Interviewer: A tyrosine, the only one in the target, sits on a helix within the binding site. The target is a DUF2533 domain-containing protein from Bacillales, and the binder is an antibody Fv.

Target: MSVHHALTEHAKKLNTRITRFLELDAKREAFIEEALSLSKAGKAFSTEKINEVTEEINQLARQGIVPSRKLVTAEMVEEYAGRTK

Starting design: VH: QVQLQQSGPRLVRPSQTLSLTCAISGDSSSDLLYVDSWIRQSPSRGLEWLGRTVKLSGWKNDYAVSVKSRITVNPDTSRNQFTLQLNSVTPEDTALYYCARTVVTIIDGKLVSVPYWGQGTLVTVSS VL: QSALTQPASVSGSPGQSITISCTGTSSKIYPIESVNWYQQHPDKAPKVLLYEVSRRPSGVSSRFSGSKSGNTASLTISGLQAEDQADYHCSSDARGFRMVFGGGTKLTVL

A model of the two together, with the target as the first chain:
Amino acid sequence: MSVHHALTEHAKKLNTRITRFLELDAKREAFIEEALSLSKAGKAFSTEKINEVTEEINQLARQGIVPSRKLVTAEMVEEYAGRTK
Amino acid sequence: QVQLQQSGPRLVRPSQTLSLTCAISGDSSSDLLYVDSWIRQSPSRGLEWLGRTVKLSGWKNDYAVSVKSRITVNPDTSRNQFTLQLNSVTPEDTALYYCARTVVTIIDGKLVSVPYWGQGTLVTVSS
Amino acid sequence: QSALTQPASVSGSPGQSITISCTGTSSKIYPIESVNWYQQHPDKAPKVLLYEVSRRPSGVSSRFSGSKSGNTASLTISGLQAEDQADYHCSSDARGFRMVFGGGTKLTVL
């Protein structure tokens, strides 16, 4: 196995991890927007989907390079929704 | 090293479509990801993000709520370009328009986002 | 309202140091993380001064430095010069690759 092949495989693993993080982060944002929309409409909402994705991000972050994300509480959603009505 | 060059018309009539192109050069093979955005600037609203496109597993587009019904951002990888289309313009769309590329890369073992901007295009919407 | 709050104007004399603040209006759900700073002279495009809070692009003077504490990022210009008179903007990469901008700060060098 050449040194070029080994370096290519390392770069590929890093790119895959970064791409997965960015996809999860976009998904997390979409779930936050859903919860905010429900909150602004005075409807019941859940942070469960947000935090399932957040935990996936944080599992990925343990491998290094990509950042972790904070869990989102219903109080955080309500506070932000009140600001942006 | 990354350079963005904008092109497109500077005068657009109300109700027509504003179309701009951003051509990019100086890419690196070590770049991991590009986030390609359009921003505009006016005295009344300052700098305003309009939208972006990014290739993850597929192309993903996102747009500011204020323009979401009228905007499209399209990649053109064969020419290393991306475009803005803003439909049904009014005089309130008069602004300086900028393209930007954010390069996602690793610097010092950390994920880093490096922004690069085009030169700007003043677009006037007038009869 | 801008998503990031900057003072509308600041002033300083040549040779002095000045600091421009950029504070996130989102509290806990969208804390500021990555912050960029731009210098804009009249009739010119914004020029990147700093990215990722404190990183300087090649060709940007070391007189420009950045920091972040809590929900506030700061741009410091040391050894103020007449050509530093410009508008200064901050931005943050928030919410799924969106850019949010401050309202801008006009720096006057007296």
């Amino acid at each position: 196995m050449s040194v070029h092949h080994a370096l290519t495989e390392h770069a590929k693993k890093l790119n895959t991890r970064i791409t997965r993080f960015l996809e999860l982060d976009a998904k997390r944002e979409a779930f936050i927007e859903e919860a905010l929309s429900l909150s602004k409409a005075g409807k019941a909402f859940s942070t469960e989907k947000i935090n399932e994705v957040t935990e996936e991000i944080n599992q990925l972050a343990r491998q290094g390079i990509v950042p972790s994300r904070k869990l989102v509480t219903a109080e955080m959603v309500e506070e932000y929704a009140g600001r942006t009505k | 090293q990354v350079q963005l060059q904008q092109s497109g018309p500077r005068l657009v009539r109300p109700s027509q479509t504003l179309s701009l192109t951003c051509a990019i050069s100086g890419d690196s093979s070590s770049d991991l990801l590009y986030v390609d955005s359009w921003i505009r600037q006016s005295p009344s609203r300052g700098l305003e993000w309009l939208g972006r496109t990014v290739k993850l597993s597929g192309w993903k587009n996102d747009y500011a709520v204020s323009v979401k019904s009228r905007i499209t951002v399209n990649p053109d990888t064969s020419r290393n370009q991306f475009t803005l289309q803003l439909n049904s313009v009014t005089p309130e769309d008069t602004a300086l328009y900028y393209c930007a590329r954010t390069v996602v890369t690793i610097i010092d073992g950390k994920l880093v986002s490096v922004p690069y901007w085009g030169q700007g295009t003043l677009v006037t919407v007038s009869s | 309202q801008s998503a990031l709050t900057q003072p509308a104007s600041v002033s300083g004399s040549p040779g002095q140091s000045i600091t421009i603040s950029c504070t996130g209006t989102s509290s806990k759900i969208y804390p500021i993380e990555s912050v960029n700073w731009y210098q804009q002279h009249p009739d010119k495009a914004p020029k990147v001064l700093l990215y990722e809070v404190s990183r300087r692009p090649s060709g940007v003077s070391s007189r420009f430095s950045g920091s972040k504490s809590g929900n506030t990022a700061s741009l410091t210009i040391s050894g103020l010069q007449a050509e530093d008179q410009a508008d200064y903007h901050c931005s943050s990469d928030a919410r799924g690759f969106r850019m949010v901008f401050g309202g801008g700060t006009k720096l006057t060098v007296l």

How do they meet?

Designer: All structures and outcomes here are computed predictions, with nothing measured experimentally. Numbering is sequential along each chain; binder residues carry VH or VL, and unlabelled residues are the target's. That tyrosine, Y80, lies against VL I29 and VL Y30. The VH loops cover hydrophobic I18, F21 and L22, while CDR-L3 arginines pair with acidic E29 and E33. Each trial is compared with the best design so far, the reference.

Interviewer: What does VH L33V do in CDR-H1?

Designer: Predicted binding is improved, making this the reference. Valine rests on L22 as leucine did, and VL R95 loses its salt bridge to E29. These contacts don't explain the gain.

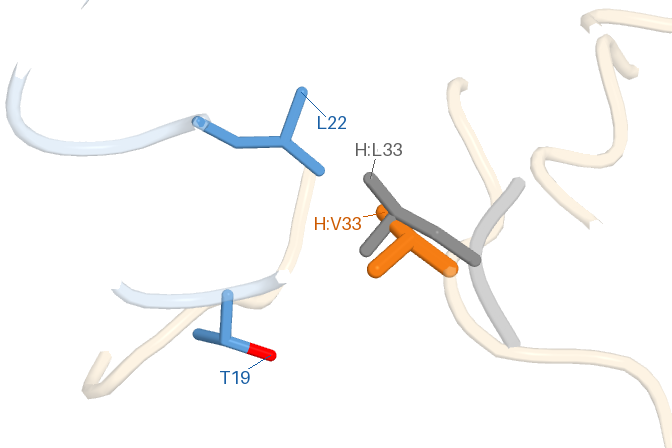
VH L33V beside T19 and L22, with the old side chain gray, the new one orange and target residues blue. Dashes in these pictures mark polar contacts in a single prediction; a bond that most other predictions lack is treated as absent in the text.

Interviewer: And VH L111F + VL S26E + VL Y30T + VL F97W?

Designer: That comes out behind in the prediction. The binder shifts, and VH F111 in CDR-H3 meets L22 instead of I18 and F21. In CDR-L1, VL E26 keeps a backbone hydrogen bond to R83, but VL T30 only grazes E29 and Y80, losing tyrosine's packing and its hydrogen bond to E29. VL W97 reaches A26 as well as L22. No single substitution can be blamed.

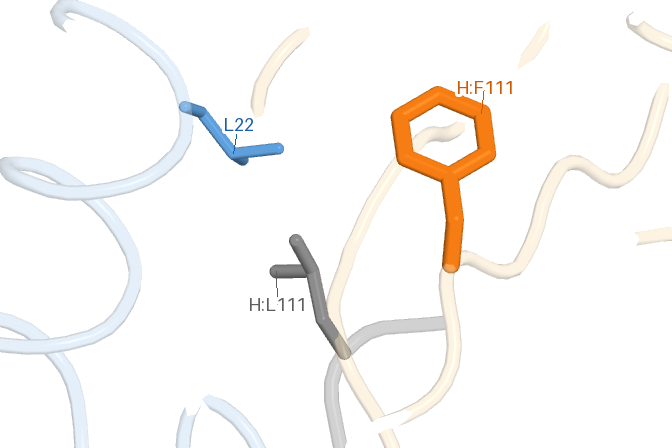
VH L111F near L22, with the old binder laid onto the new pose.

Interviewer: What about VL F97T in CDR-L3?

Designer: Predicted affinity rises, and the substitution is carried forward. Threonine still touches L22. VL I29 leaves I32, but VH V33 and VH V104 settle against I18, and VH D31 gains a backbone hydrogen bond to N15. Removing the ring may let the VH loops seat better.

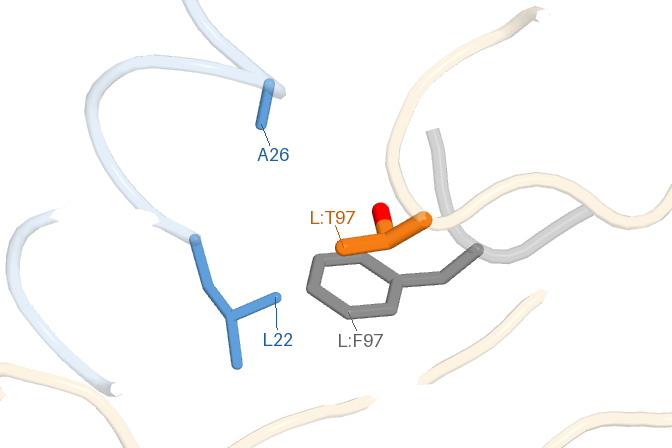
VL F97T with L22 and A26.

Interviewer: Next door, VL G96S?

Designer: Predicted binding is essentially unchanged, so the reference stays. Glycine hardly reaches D25, whereas serine lies against it and hydrogen-bonds to the A26 backbone. VL I29 regains I32 while VH L111 loses V66, so gains and losses may cancel.

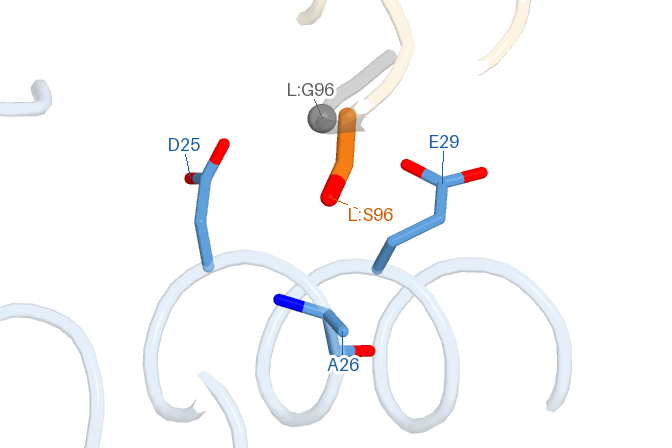
VL G96S with D25, A26 and E29.

Interviewer: And VL G96N?

Designer: It comes out about level in the prediction, and glycine remains. Asparagine spreads across D25, A26 and E29; VL I29 again meets I32, and VL S26 leaves Y80. The position seems to accept small polar side chains without profiting from them.

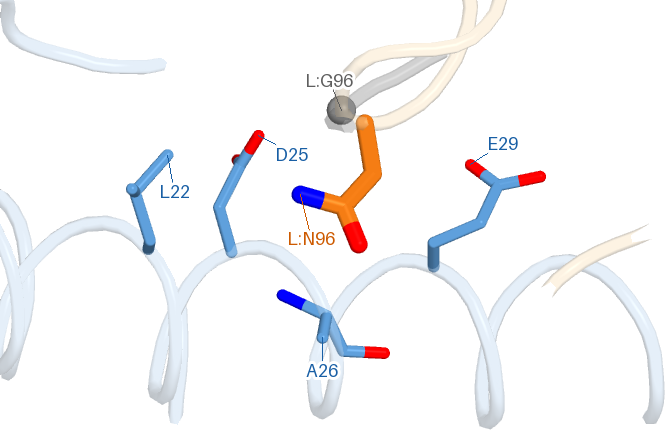
VL G96N with L22, D25, A26 and E29.

Interviewer: Back in CDR-H1, how does VH V33M fare?

Designer: Predicted affinity falls. The reference's valine sits against N15 and I18, while methionine touches I18 and T19, and VH V104 loses I18. The longer side chain may disturb its neighbour's fit.

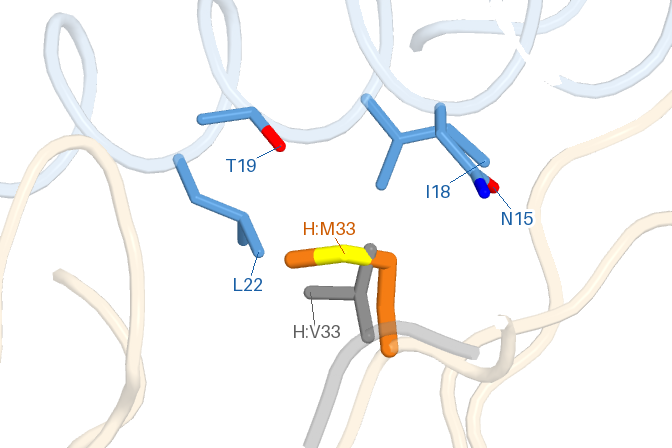
VH V33M with N15, I18, T19 and L22.

Interviewer: And VH V33W?

Designer: Predicted binding is greatly reduced, so valine stays. Tryptophan keeps N15 and I18, adds L22 and hydrogen-bonds to T19. However, VH D31 loses its bond to N15, VH V104 leaves I18, and VL S26 trades Y80 for a hydrogen bond to E79. Leucine, methionine and tryptophan all trail valine, suggesting that bulk here costs more than its contacts repay.

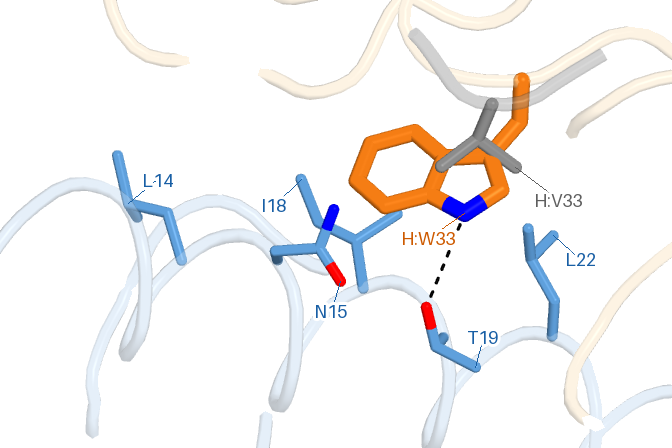
VH V33W with L14, N15, I18, T19 and L22.

Interviewer: What happens with VL K28W in CDR-L1?

Designer: Predicted affinity holds about steady, and lysine stays. Lysine touches M76; tryptophan also covers I32, V72 and V77, and VL E33 gains a salt bridge to R69. But VL I29 gives up V72, M76 and V77, so the ring apparently takes over hydrophobic surface that was already covered.

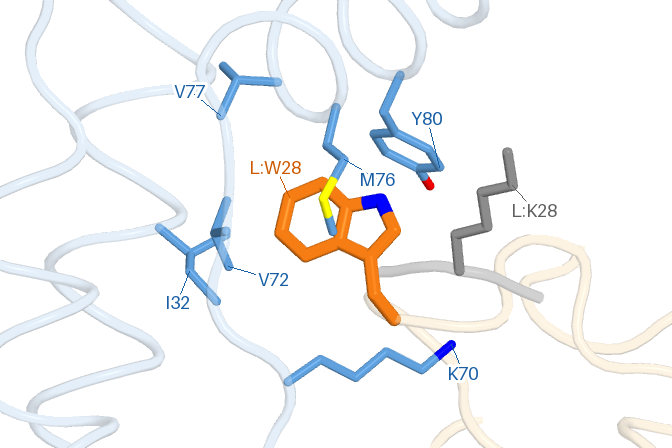
VL K28W near I32, V72, M76 and V77, with the old binder laid onto the new pose.

Interviewer: And VH V104L in CDR-H3?

Designer: It falls behind the reference in the prediction. Leucine keeps I18 and adds L22. Elsewhere, VL S27 hydrogen-bonds to E79, VL E33 pairs with R69, and VL I29 replaces VL Y30 against I32. The contacts offer no clear reason for the decline.

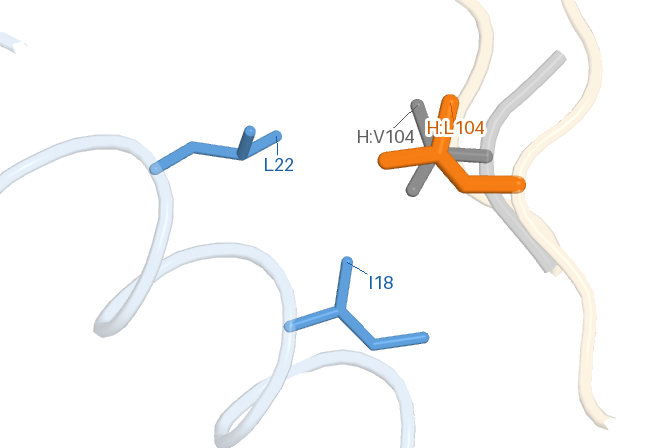
VH V104L with I18 and L22.

Interviewer: How about VH L56G + VL Y30N + VL R95G + VL G96N?

Designer: Predicted affinity falls sharply. In CDR-H2, VH L56 covered T19, L22 and E23, whereas glycine merely brushes T19. VL N30 keeps the hydrogen bond to E29 but lacks the ring's packing against E29, I32 and Y80. VL G95 cannot form arginine's salt bridge to E29, and VL N96 touches A26. Hydrogen bonds from VH S57 to E23 and VH L111 to I65 also go. Since VL G96N alone was neutral, the other substitutions are likelier causes, though their effects can't be separated.

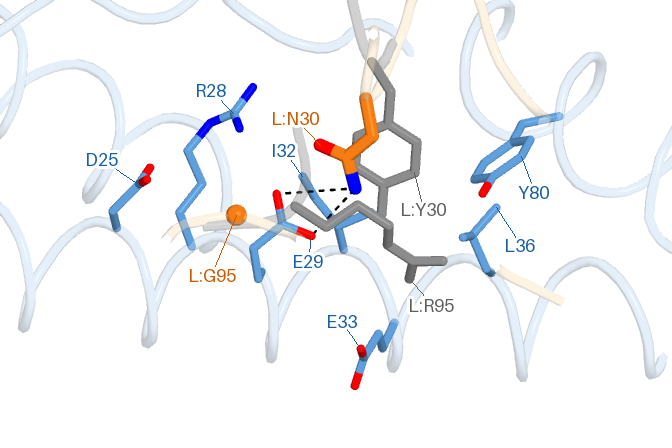
VL Y30N + VL R95G with D25, E29, I32, E33 and Y80 of the target.

Interviewer: What about VH D31S + VH L32A + VH I106V + VL A94R?

Designer: This set comes out ahead in the prediction and becomes the reference. In CDR-H1, VH S31 lies against A11 and L14, and the backbone hydrogen bond to N15 passes from that position to VH A32. In CDR-H3, VH V106 keeps I65 but releases I18. In CDR-L3, VL R94 forms a salt bridge to E29, where alanine had no lasting contact.

Meanwhile, VL Y30 moves its hydrogen bond from E29 to target E33, which loses its salt bridge with VL R98. VL I29 gains I32, VH L111 loses V66, and VL E33 approaches the like-charged D25. Arginine plausibly suits this acidic stretch, but the credit belongs to the whole set.

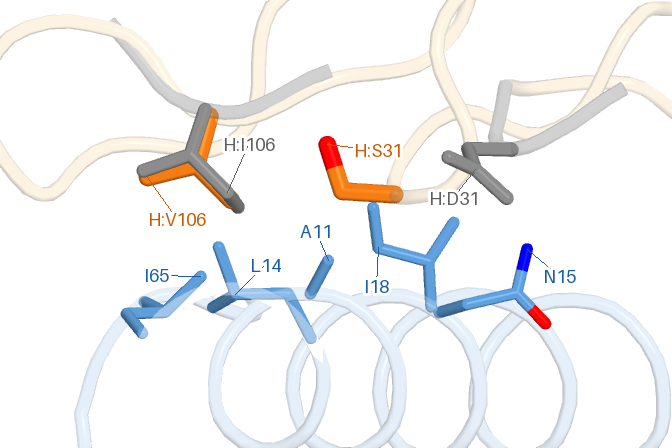
VH I106V + VH D31S with A11, L14, N15, I18 and I65.

Interviewer: What does VL S26A do in CDR-L1?

Designer: It leaves predicted binding about the same and isn't kept. Alanine touches Y80 as serine does, suggesting the hydroxyl is dispensable. VL E33 moves away from D25 without evident benefit.

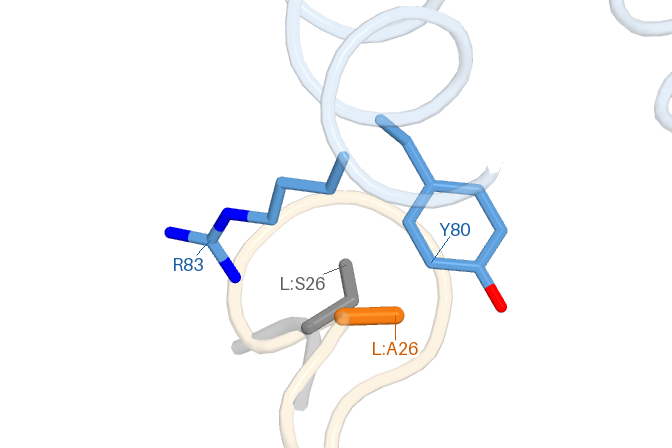
VL S26A with Y80 and R83.

Interviewer: And VL S26V?

Designer: The prediction is again roughly level, so serine stays. Valine leans on R83 instead of Y80, apparently an even exchange.

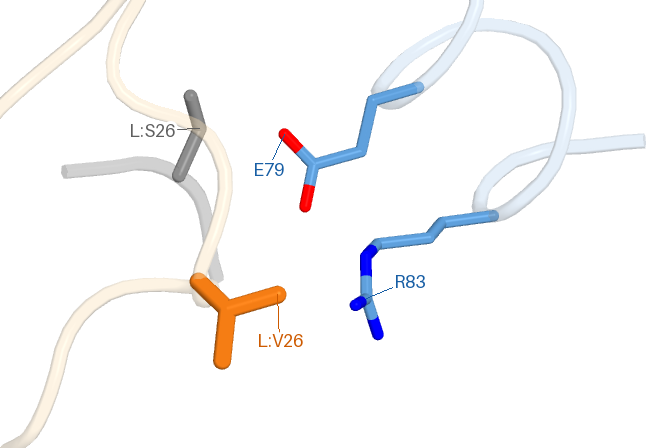
VL S26V near E79 and R83, with the old binder laid onto the new pose.

Interviewer: How does VH K60D fare in CDR-H2?

Designer: Predicted affinity hardly moves, and the reference stands. Lysine touches A26, while aspartate makes no stable contact; VL E33 also draws away from D25. The lysine's contact seems to contribute little.

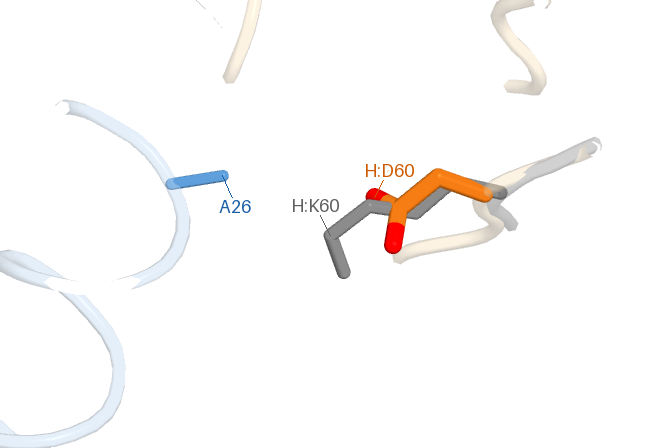
VH K60D with A26.

Interviewer: And VH S31N + VL K28D + VL E33D + VL T97L?

Designer: Predicted binding is reduced, so the set is dropped. VH N31 keeps A11 and L14, and VL D28 keeps M76. VL D33 still pairs with R69 while avoiding D25. VL L97 touches L22 and A26 but loses threonine's packing and hydrogen bond with E29, and VL R95 moves from F21 to L22. Losing that polar contact may matter, though this trial doesn't isolate it.

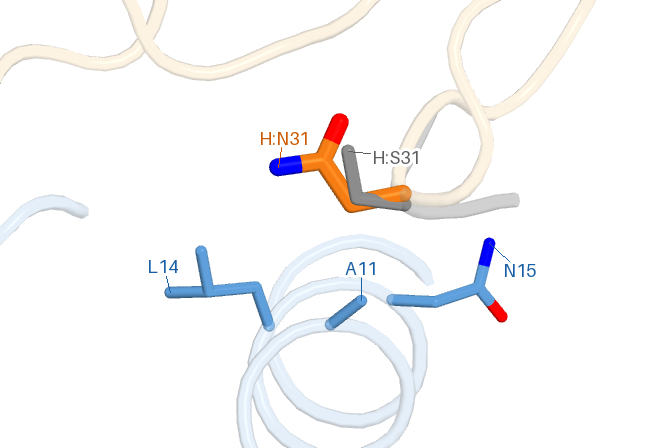
VH S31N with A11, L14 and N15.

Interviewer: Which design is best overall?

Designer: The one carrying VH D31S + VH L32A + VH L33V + VH I106V + VL A94R + VL F97T. It comes out far ahead of the start in the prediction, with a confidently modelled interface.

Final design: VH: QVQLQQSGPRLVRPSQTLSLTCAISGDSSSSAVYVDSWIRQSPSRGLEWLGRTVKLSGWKNDYAVSVKSRITVNPDTSRNQFTLQLNSVTPEDTALYYCARTVVTVIDGKLVSVPYWGQGTLVTVSS VL: QSALTQPASVSGSPGQSITISCTGTSSKIYPIESVNWYQQHPDKAPKVLLYEVSRRPSGVSSRFSGSKSGNTASLTISGLQAEDQADYHCSSDRRGTRMVFGGGTKLTVL

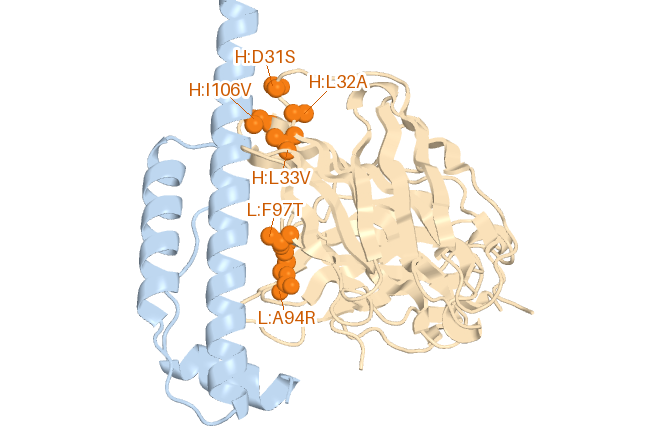
The final complex, with the target pale blue, the binder pale orange and side chains that differ from the start as orange spheres.

Interviewer: What does this target want from a binder?

Designer: The predictions favor compact side chains along the helical surface from I18 to E29: valine at VH 33 and VH 104, and threonine at VL 97. Hydrophobic cover comes from VH L56 over L22, VH L111 over I18 and F21, and VL I29 and VL Y30 against I32 and Y80. The acidic residues take positive or hydrogen-bonding partners, with VH S57 at E23 and VL R94 and VL T97 at E29. Beyond the three compact positions, this advice rests on modelled contacts and grouped substitutions, as does the case for small residues at VH 31, VH 32 and VH 106.

The predictions argue against bulk at VH 33, lengthening VH 104, and stripping VH L56, VL Y30 and VL R95 together. Extra contacts at VL 28 or VL 96 bring no predicted gain, so judge each side chain by what its neighbours lose as well as by what it touches.